# Editing an antibody Fv against MerD

The target was the HTH-type transcriptional regulator MerD of Acinetobacter calcoaceticus: MSAYTVSRLALDAGVSVHIVRDYLLRGLLRPVACTTGGYGLFDDTALQRLRFVRAAFEAGIGLDALARLCRALDAADGDGASAQLAVLRQLVERRREALASLEMQLAAMPTEPAQHAESLP

The starting Fv, numbered sequentially along each chain, its residues marked VH or VL to distinguish them from MerD's: VH: EVQLVQSGAEVKKPGASVKVSCKASGYTFTDLWIHWVRQAPGQGLEWIGGIIPKSGETKYRQKFQGRVTMTADTSTSTVYMELSSLRSEDTAVYYCARIEGPDSVVEDPDPRHVWGQGTLVTVSS VL: DVQVTQSPSSLSASVGDRVTITCRSSQSLLFDDEHHPLSWYLHKPGKAPQLLIYEASHRASGVPDRFSGSGSGTDFTLTISSLQPEDFATYYCMQLLQAPLTFGQGTKVEIK

Structure prediction before any mutation:
């Protein structure tokens, strides 16, 4: 079993240690073991989850929705996890639609100064 | 709140064994180590070993290797320490302890060190 | 194995005194480039050890402000800024870097 400290988990995921700790506080990550001195250790599943949560967050998905999914998964609540995945899929689709709309607006945005045109009747 | 409650005092003769229990309450039995520490009269604190209740993994201080066995019963949230071939110098108060370190507990950022009340074991002829 | 050595072994002090106890480890206790797995306990006869300081410098919940910890690497210090009657006890440092977990030999703080 691969065992990560918080610093190594953060390094491998490309995030700060503060992000990892914030996610622990929010229930988005869980240690799998601890050192004899009680320091939390994480496995490859935690790394995969951290990467997933970061990708979703950077795509505009709120951490509260992600925490509900993570808690359902950690509780082995299959029905709850399926419900939360459905919610997340809808949120992702809404984000996709919003980004597509924004893309169209940016493409239509003028890049040259308006030429002064005299009104003609 | 987390509590560790130990079994009562024991009086034993040299050569006997003693088994001390430590029952956890107020928390989910987890992958954290439960440690055993003792203090003989007039002496400092001495780590004996520890166990992860879920897996049964143990570590023992070398001087106790071969004389100590730690076990756990997850259905009752209880760990046990058995010390065999008792000698008079094993007379001590035995404590169990659960030590949370940084990053070991979700949604509770303040690490805690929770100790049992202690169990006096007296070994005398 | 990591050994920890406390100094002094005992001291006599009066209420209101500033008390300083040191703990030195046989090797650096730096863990994961940011943690200092060194704790300080107060211990009175007939009672369980009471955590005062964890991570070398963090005061445990409910511990009075007069207790503070400092240090890193191999050298650590517990300071009691103004000794109170309830502080006469034996103090232990404990390293939590690796098994076997080890305590200093203790520092007995006695009334002068």
């Amino acid at each position: 079993m691969s065992a990560y400290t918080v610093s190594r988990l953060a390094l491998d995921a490309g995030v700060s240690v503060h992000i990892v700790r914030d996610y622990l506080l929010r229930g988005l990550l869980r240690p799998v073991a601890c050192t004899t001195g009680g320091y939390g250790l994480f496995d490859d599943t935690a790394l995969q989850r951290l990467r997933f949560v970061r990708a979703a967050f950077e795509a505009g998905i709120g951490l509260d929705a992600l925490a509900r999914l993570c808690r359902a998964l950690d509780a082995a609540d299959g029905d709850g996890a399926s419900a939360q995945l459905a919610v997340l899929r809808q949120l992702v689709e809404r984000r996709r639609e919003a980004l597509a709309s924004l893309e169209m607006q940016l493409a239509a945005m003028p890049t040259e100064p308006a030429q002064h045109a005299e009104s003609l009747p | 709140e987390v509590q560790l409650v130990q079994s009562g005092a024991e009086v034993k003769k040299p050569g006997a064994s003693v088994k001390v229990s430590c029952k956890a309450s107020g928390y989910t039995f987890t992958d954290l180590w439960i440690h055993w520490v003792r203090q003989a009269p007039g002496q400092g604190l001495e780590w004996i070993g520890g166990i992860i209740p879920k897996s049964g993994e143990t570590k023992y201080r070398q001087k106790f290797q071969g004389r100590v066995t730690m076990t756990a019963d997850t259905s009752t949230s209880t760990v046990y320490m058995e010390l065999s071939s008792l000698r008079s110098e094993d007379t001590a108060v035995y404590y169990c302890a659960r030590i949370e370190g940084p990053d070991s507990v979700v949604e509770d950022p303040d690490p805690r060190h929770v100790w049992g009340q202690g169990t006096l074991v007296t070994v005398s002829s | 194995d990591v050994q920890v050595t406390q100094s002094p072994s005992s001291l006599s002090a009066s209420v209101g005194d500033r008390v300083t106890i040191t703990c030195r480890s046989s090797q650096s206790l730096l863990f994961d480039d940011e943690h200092h797995p060194l704790s300080w306990y107060l211990h009175k006869p007939g009672k369980a050890p009471q955590l005062l300081i964890y991570e070398a410098s963090h005061r445990a919940s409910g511990v009075p402000d007069r207790f503070s910890g400092s240090g890193s690497g191999t050298d650590f210090t517990l300071t009691i800024s103004s000794l109170q009657p309830e502080d006469f006890a034996t103090y232990y440092c404990m390293q939590l870097l690796q098994a076997p977990l080890t305590f200093g030999q203790g520092t007995k703080v006695e009334i002068k």

All structures and binding effects here were predicted by computation, not measured.

## Round 1

VH proline 102 to glycine came with VL leucine 96 to asparagine. The proline had touched MerD's Tyr39 and paired backbones with Gly40; the leucine had met Gly37. Introducing both slightly raised predicted affinity, making this the reference. The asparagine hydrogen-bonded to the Gly37 backbone, and VH Asp103 traded its Arg21 salt bridge for the Gly40 backbone. Either new bond may have helped.

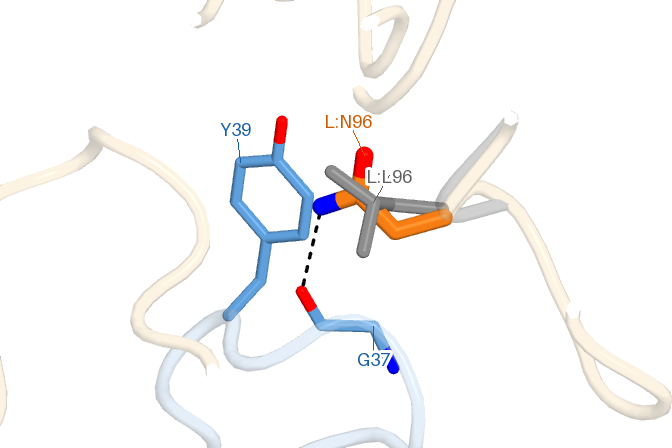
VL leucine 96 to asparagine beside Gly37 and Tyr39, with the old side chain gray, the new orange and MerD blue. Each close-up shows one of several predicted models, with close polar atoms joined by dashes; the text follows the consensus of the predictions, so the two can differ.

## Round 2

VH valine 106 to arginine and VL glutamate 34 to tyrosine replaced a Cys34 contact and an Arg21 salt bridge, respectively. The pair appeared to leave modelled binding about unchanged, and the reference stood. Neither newcomer found a steady partner, suggesting those contacts were dispensable.

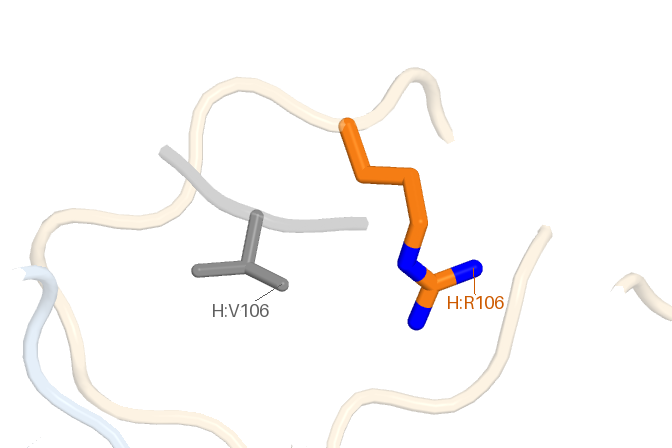
VH valine 106 to arginine, with the old binder overlaid on the new pose.

## Round 3

VH tryptophan 33 to leucine accompanied VL aspartate 32 to asparagine. The tryptophan had hydrogen-bonded to the Cys34 and Thr35 backbone, the aspartate to Thr5 and Ser7. The variant was predicted to bind about as strongly and was set aside. The leucine touched only Thr36, while the asparagine bonded to Thr5 and Arg8. The pose shifted and VH Asp103 regained Arg21, perhaps compensating.

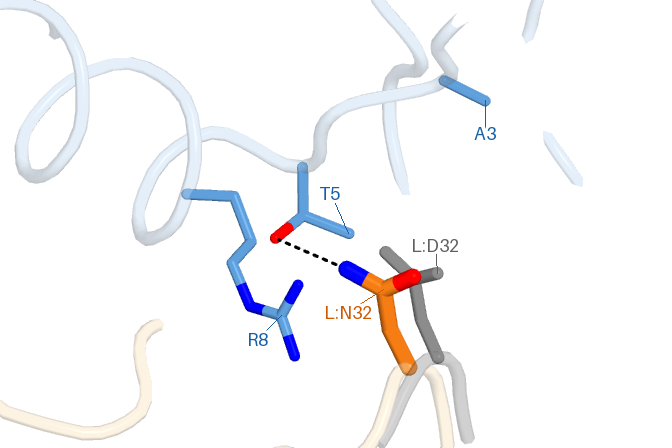
VL aspartate 32 to asparagine, overlaid near Thr5 and Arg8.

## Round 4

The edits were VH valine 105 to glutamine, VL aspartate 32 to threonine and VL histidine 35 to methionine. The valine had nestled among Leu24, Pro31, Gly40 and Phe42; the aspartate had held Thr5 and Ser7, the histidine Tyr39. Computed binding was impaired, so the reference stayed. The glutamine left the largely hydrophobic patch and the threonine lacked the aspartate's hydrogen bonds, both plausible costs.

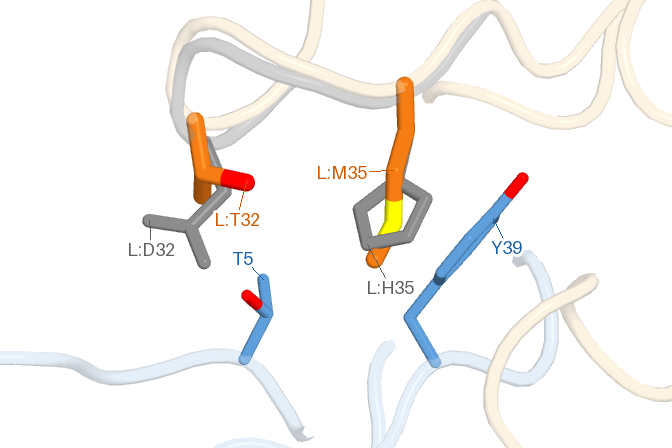
VL aspartate 32 to threonine and histidine 35 to methionine, overlaid near Thr5 and Tyr39.

## Round 5

VH tryptophan 33 to glutamine and VL proline 37 to lysine altered residues lying against Cys34 through Thr36 and against Tyr39, respectively. Introducing them greatly lowered predicted affinity, and both were dropped. No reliable pose emerged, so contacts could not explain the loss.

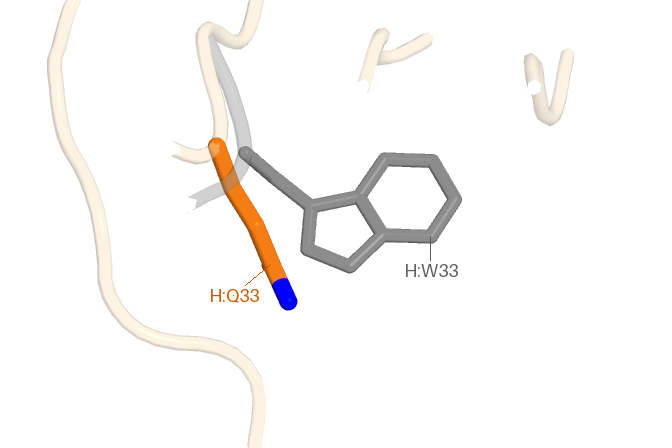
VH tryptophan 33 to glutamine, with the old binder overlaid on the new pose.

## Round 6

VH glycine 102 to methionine and aspartate 103 to leucine joined VL asparagine 96 to lysine. The glycine had grazed Tyr39; the aspartate and asparagine had bonded to the Gly40 and Gly37 backbone. The set appeared to impair modelled binding and was discarded. In a shifted pose, both VH newcomers reached Pro31 and the methionine paired with Gly40. Lost hydrogen bonds to Cys34, Thr36 and Gly37 probably outweighed this.

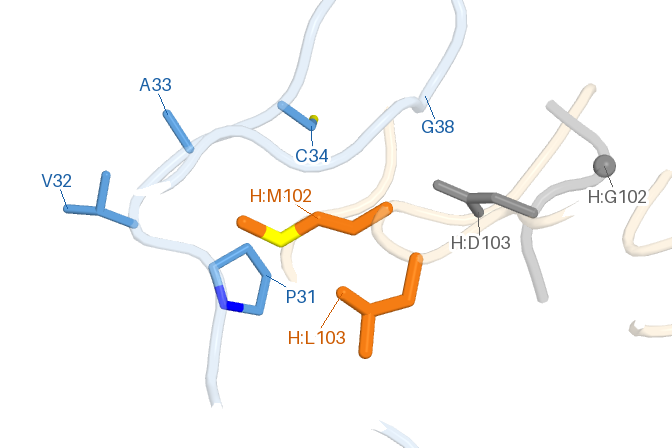
VH glycine 102 to methionine and aspartate 103 to leucine, overlaid near Pro31 through Cys34.

## Round 7

This round combined VH glutamate 100 to histidine and valine 106 to isoleucine with VL proline 37 to alanine and asparagine 96 to alanine. In order, the originals had skimmed Gly37 and Gly38, touched Cys34, touched Tyr39 and bonded to Gly37. The variant was predicted to bind far less strongly and went no further. The alanines kept their neighbours, but the asparagine's hydrogen bond vanished and VL Asp32 loosened its hold on Thr5 and Ser7, possibly contributing.

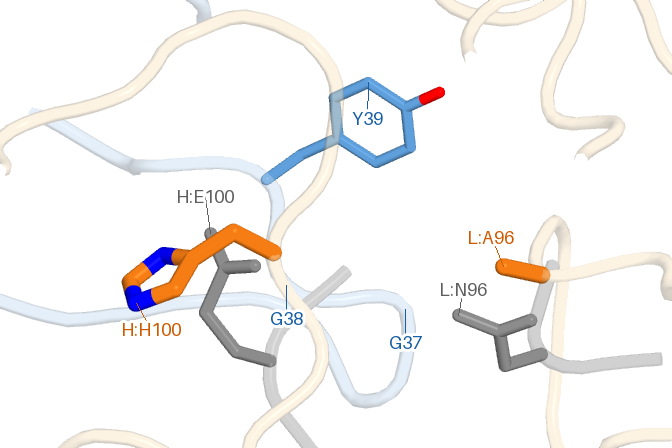
VL asparagine 96 to alanine and VH glutamate 100 to histidine beside Gly37 through Tyr39.

## Round 8

VH aspartate 31 to methionine changed a CDR-H1 residue that had only brushed Pro31, Val32 and Cys34. Computed binding was slightly improved, giving a new reference. The methionine settled against Pro31, Val32 and Ala33, a nonpolar stretch that presumably suited it better than a carboxylate.

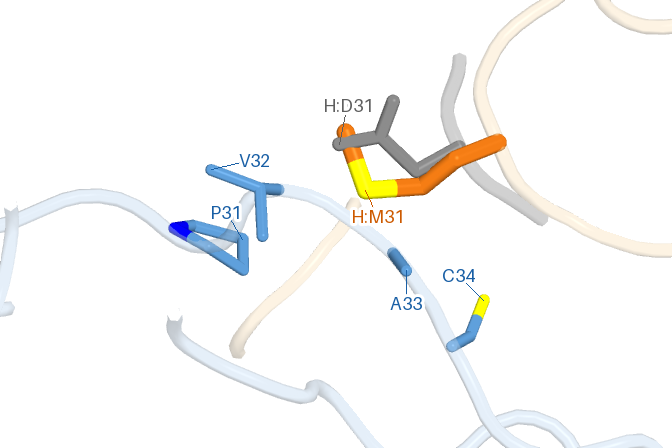
VH aspartate 31 to methionine beside Pro31 through Cys34.

## Round 9

VH methionine 31 to aspartate, isoleucine 52 to tyrosine and aspartate 103 to asparagine came with VL phenylalanine 31 to tyrosine. The methionine had covered Pro31 through Ala33, the isoleucine nothing consistently, the aspartate Tyr39 and Gly40, and the phenylalanine Thr5 and Tyr39. Introducing all four slightly raised predicted affinity, and all were kept, including the reversion. VH Tyr52 reached Ala33 and bonded to the Cys34 backbone, VH Asp31 formed a salt bridge with Arg30, and VH Asn103 added Val6, while VL Tyr31 retained Tyr39. Broader coverage of the strand may have helped.

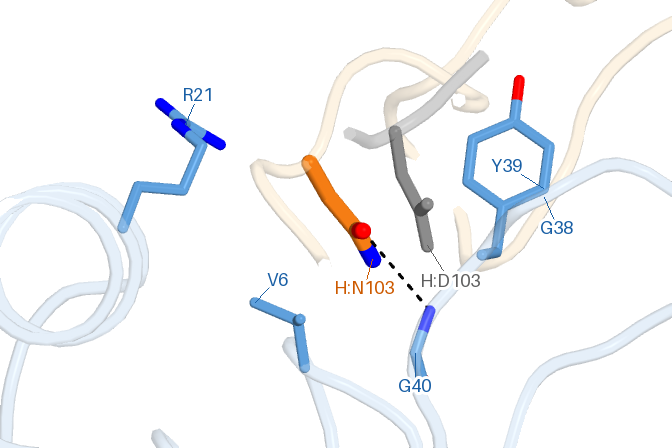
VH aspartate 103 to asparagine among Val6, Arg21, Tyr39 and Gly40.

## Round 10

VH leucine 32 to arginine and isoleucine 99 to serine altered residues with only glancing contacts around Gly38. They appeared to impair modelled binding severely and were dropped. The complex could not be placed with confidence; the edits may have disturbed the support for the antibody's own loops.

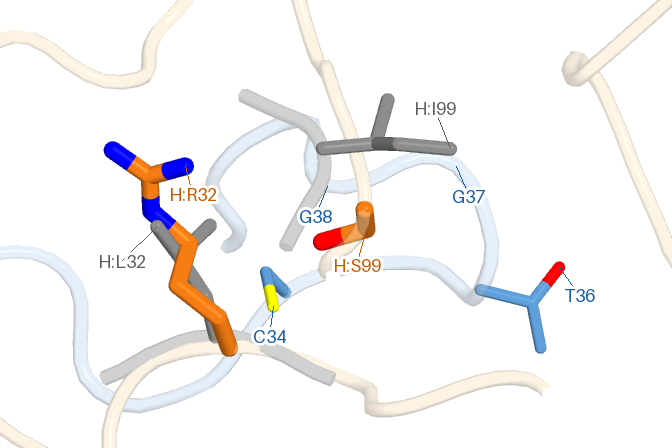
VH isoleucine 99 to serine and leucine 32 to arginine near Cys34 and Thr36 through Gly38.

## Round 11

VH isoleucine 99 to tyrosine stood alone, at a position skirting Gly37 and Gly38. The variant was predicted to bind about as strongly, leaving the reference in place. The ring remained just as peripheral, apparently tolerated without adding anything.

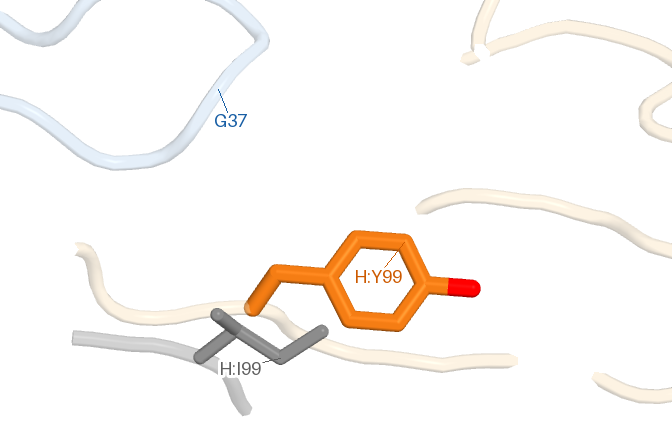
VH isoleucine 99 to tyrosine near Gly37.

## Round 12

VL histidine 35 to valine and histidine 36 to tyrosine changed CDR-L1 neighbours, of which only the first had touched MerD, at Tyr39. Computed binding was slightly improved, and this became the reference. The valine kept Tyr39, the tyrosine found no stable partner, and VL Glu34 lost its Arg21 salt bridge. These contacts did not explain the gain.

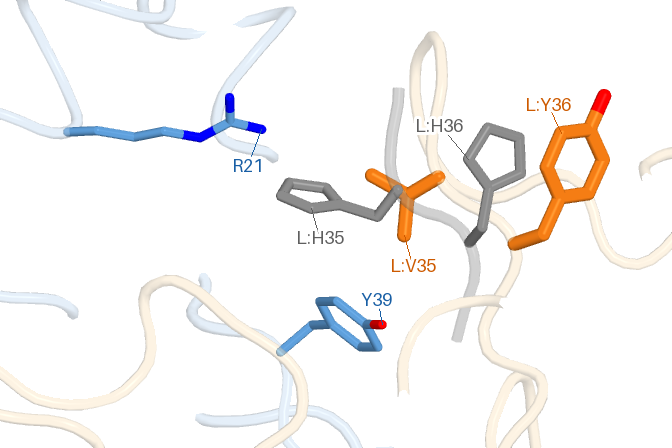
VL histidine 35 to valine and histidine 36 to tyrosine near Arg21 and Tyr39.

## Round 13

VH valine 106 to glycine and VL proline 37 to valine replaced residues resting on Arg30 and Tyr39, respectively. Introducing them kept predicted affinity about level, and neither was retained. The glycine lost contact, but the new valine still met Tyr39, probably standing in for the proline.

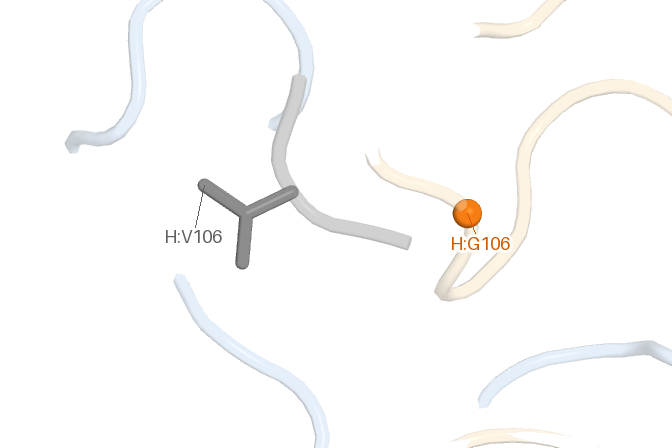
VH valine 106 to glycine, with the old binder overlaid on the new pose.

## Round 14

VH serine 104 to isoleucine changed a CDR-H3 residue that had bonded to the Gly38 backbone and touched Tyr39. It appeared to have little effect on modelled binding, so the reference stood. The isoleucine spread across Pro31, Cys34, Tyr39 and Gly40, seemingly an even exchange of a hydrogen bond for packing.

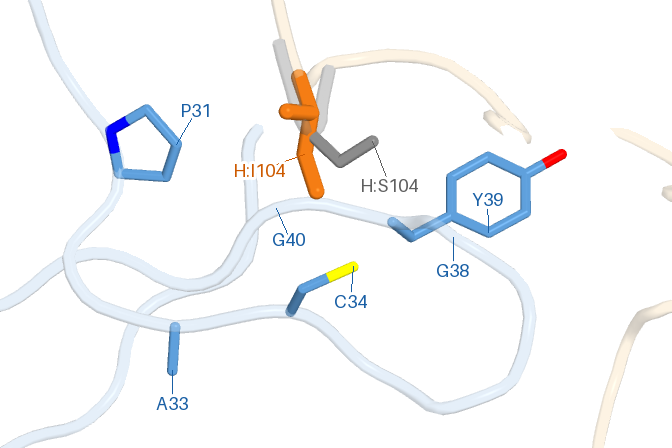
VH serine 104 to isoleucine among Pro31, Cys34, Tyr39 and Gly40.

## Round 15

VH tyrosine 52 to valine accompanied VL leucine 101 to asparagine. The tyrosine had engaged Ala33 and Cys34; the leucine had scarcely reached Thr36. The variant was predicted to bind less strongly and was discarded. The asparagine hydrogen-bonded to Thr36, but the valine fell short of MerD and VH Lys54 released Val32, suggesting that the strand contacts mattered more.

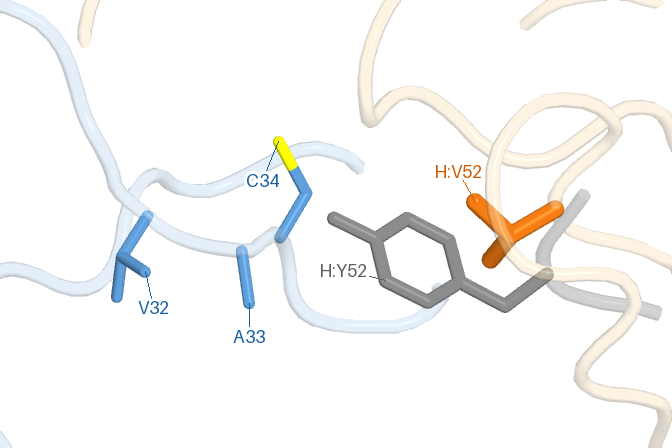
VH tyrosine 52 to valine beside Val32 through Cys34.

## Round 16

VH tryptophan 33 to glutamine, valine 106 to leucine and glutamate 107 to asparagine joined VL glutamine 98 to serine. The tryptophan had covered Cys34 through Thr36 and the valine Arg30; the glutamate had hovered near Leu24 and Leu25, the glutamine near Thr36. Computed binding was impaired, and the reference stayed. VH Gln33 preserved the backbone hydrogen bonds without the ring's packing, a plausible cost, though not an isolated one. The other newcomers made little or no contact.

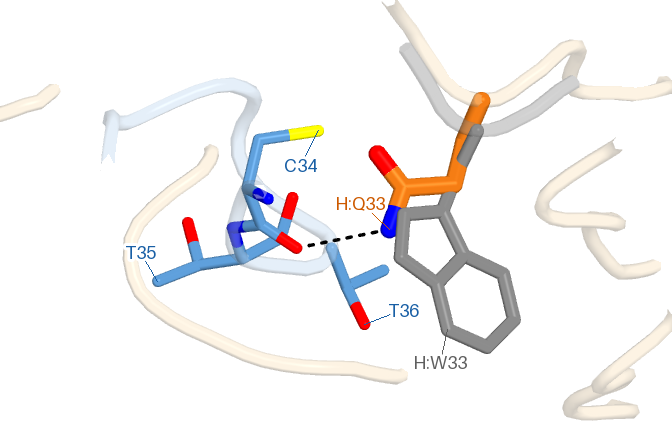
VH tryptophan 33 to glutamine beside Cys34 through Thr36.

## Round 17

VH glutamate 100 to valine and serine 104 to isoleucine came with VL glutamine 98 to lysine. The serine had held Gly38 and Tyr39; the glutamate had grazed Gly38, the glutamine Thr36. Introducing the three slightly raised predicted affinity, and they were kept. The isoleucine met Pro31 and Gly40, and VH Val105 reached Leu24 and Leu25. Since the isoleucine alone had been neutral, one or both companions probably contributed, although they remained peripheral.

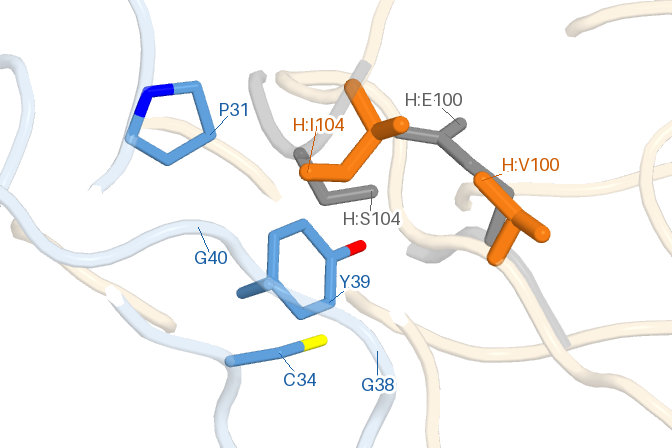
VH serine 104 to isoleucine and glutamate 100 to valine near Pro31, Cys34 and Gly38 through Gly40.

## What the predictions favored

The round 17 design was the best overall, its small steps adding up to far better predicted binding than the start: VH: EVQLVQSGAEVKKPGASVKVSCKASGYTFTDLWIHWVRQAPGQGLEWIGGIYPKSGETKYRQKFQGRVTMTADTSTSTVYMELSSLRSEDTAVYYCARIVGGNIVVEDPDPRHVWGQGTLVTVSS VL: DVQVTQSPSSLSASVGDRVTITCRSSQSLLYDDEVYPLSWYLHKPGKAPQLLIYEASHRASGVPDRFSGSGSGTDFTLTISSLQPEDFATYYCMQNLKAPLTFGQGTKVEIK

It carried VH Tyr52, Val100, Gly102, Asn103 and Ile104, with VL Tyr31, Val35, Tyr36, Asn96 and Lys98.

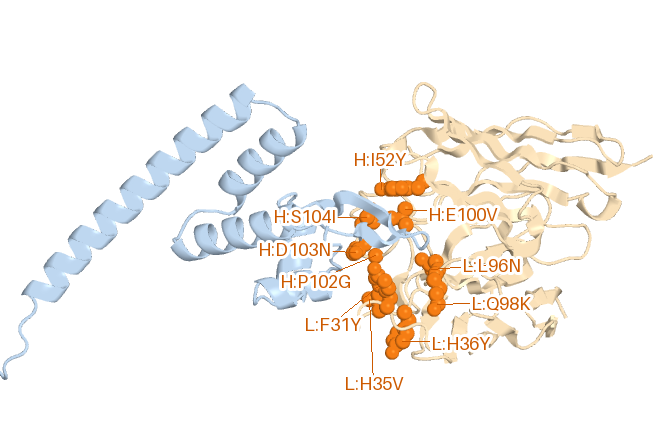
The final complex, with MerD pale blue, the Fv pale orange and changed side chains as orange spheres.

The predictions favored hydrogen bonds to MerD's backbone from Val32 to Gly40. Large aromatics, VH Trp33 and Tyr52, combined these with packing around Cys34, while polar VH His35, VL Asn96 and VH Asn103 addressed Thr36, Gly37 and Gly40. MerD's Tyr39 was enclosed by VL Tyr31, Val35 and Pro37, with a hydrogen bond from VL Glu55. On the flanks, the models favored VL Asp32 at Thr5 and Ser7, and hydrophobic VH Val105 at Leu24 and Leu25. VH 106 and the Arg21 salt bridges seemed more negotiable.

The combinations to avoid, by these predictions, stripped backbone hydrogen bonds, shortened VH 52, made VH 105 polar, or put charged and polar residues in place of VH Leu32 and Ile99 or VL Pro37 and VH Trp33. Every predicted loss involved several edits, so none could be pinned on one residue.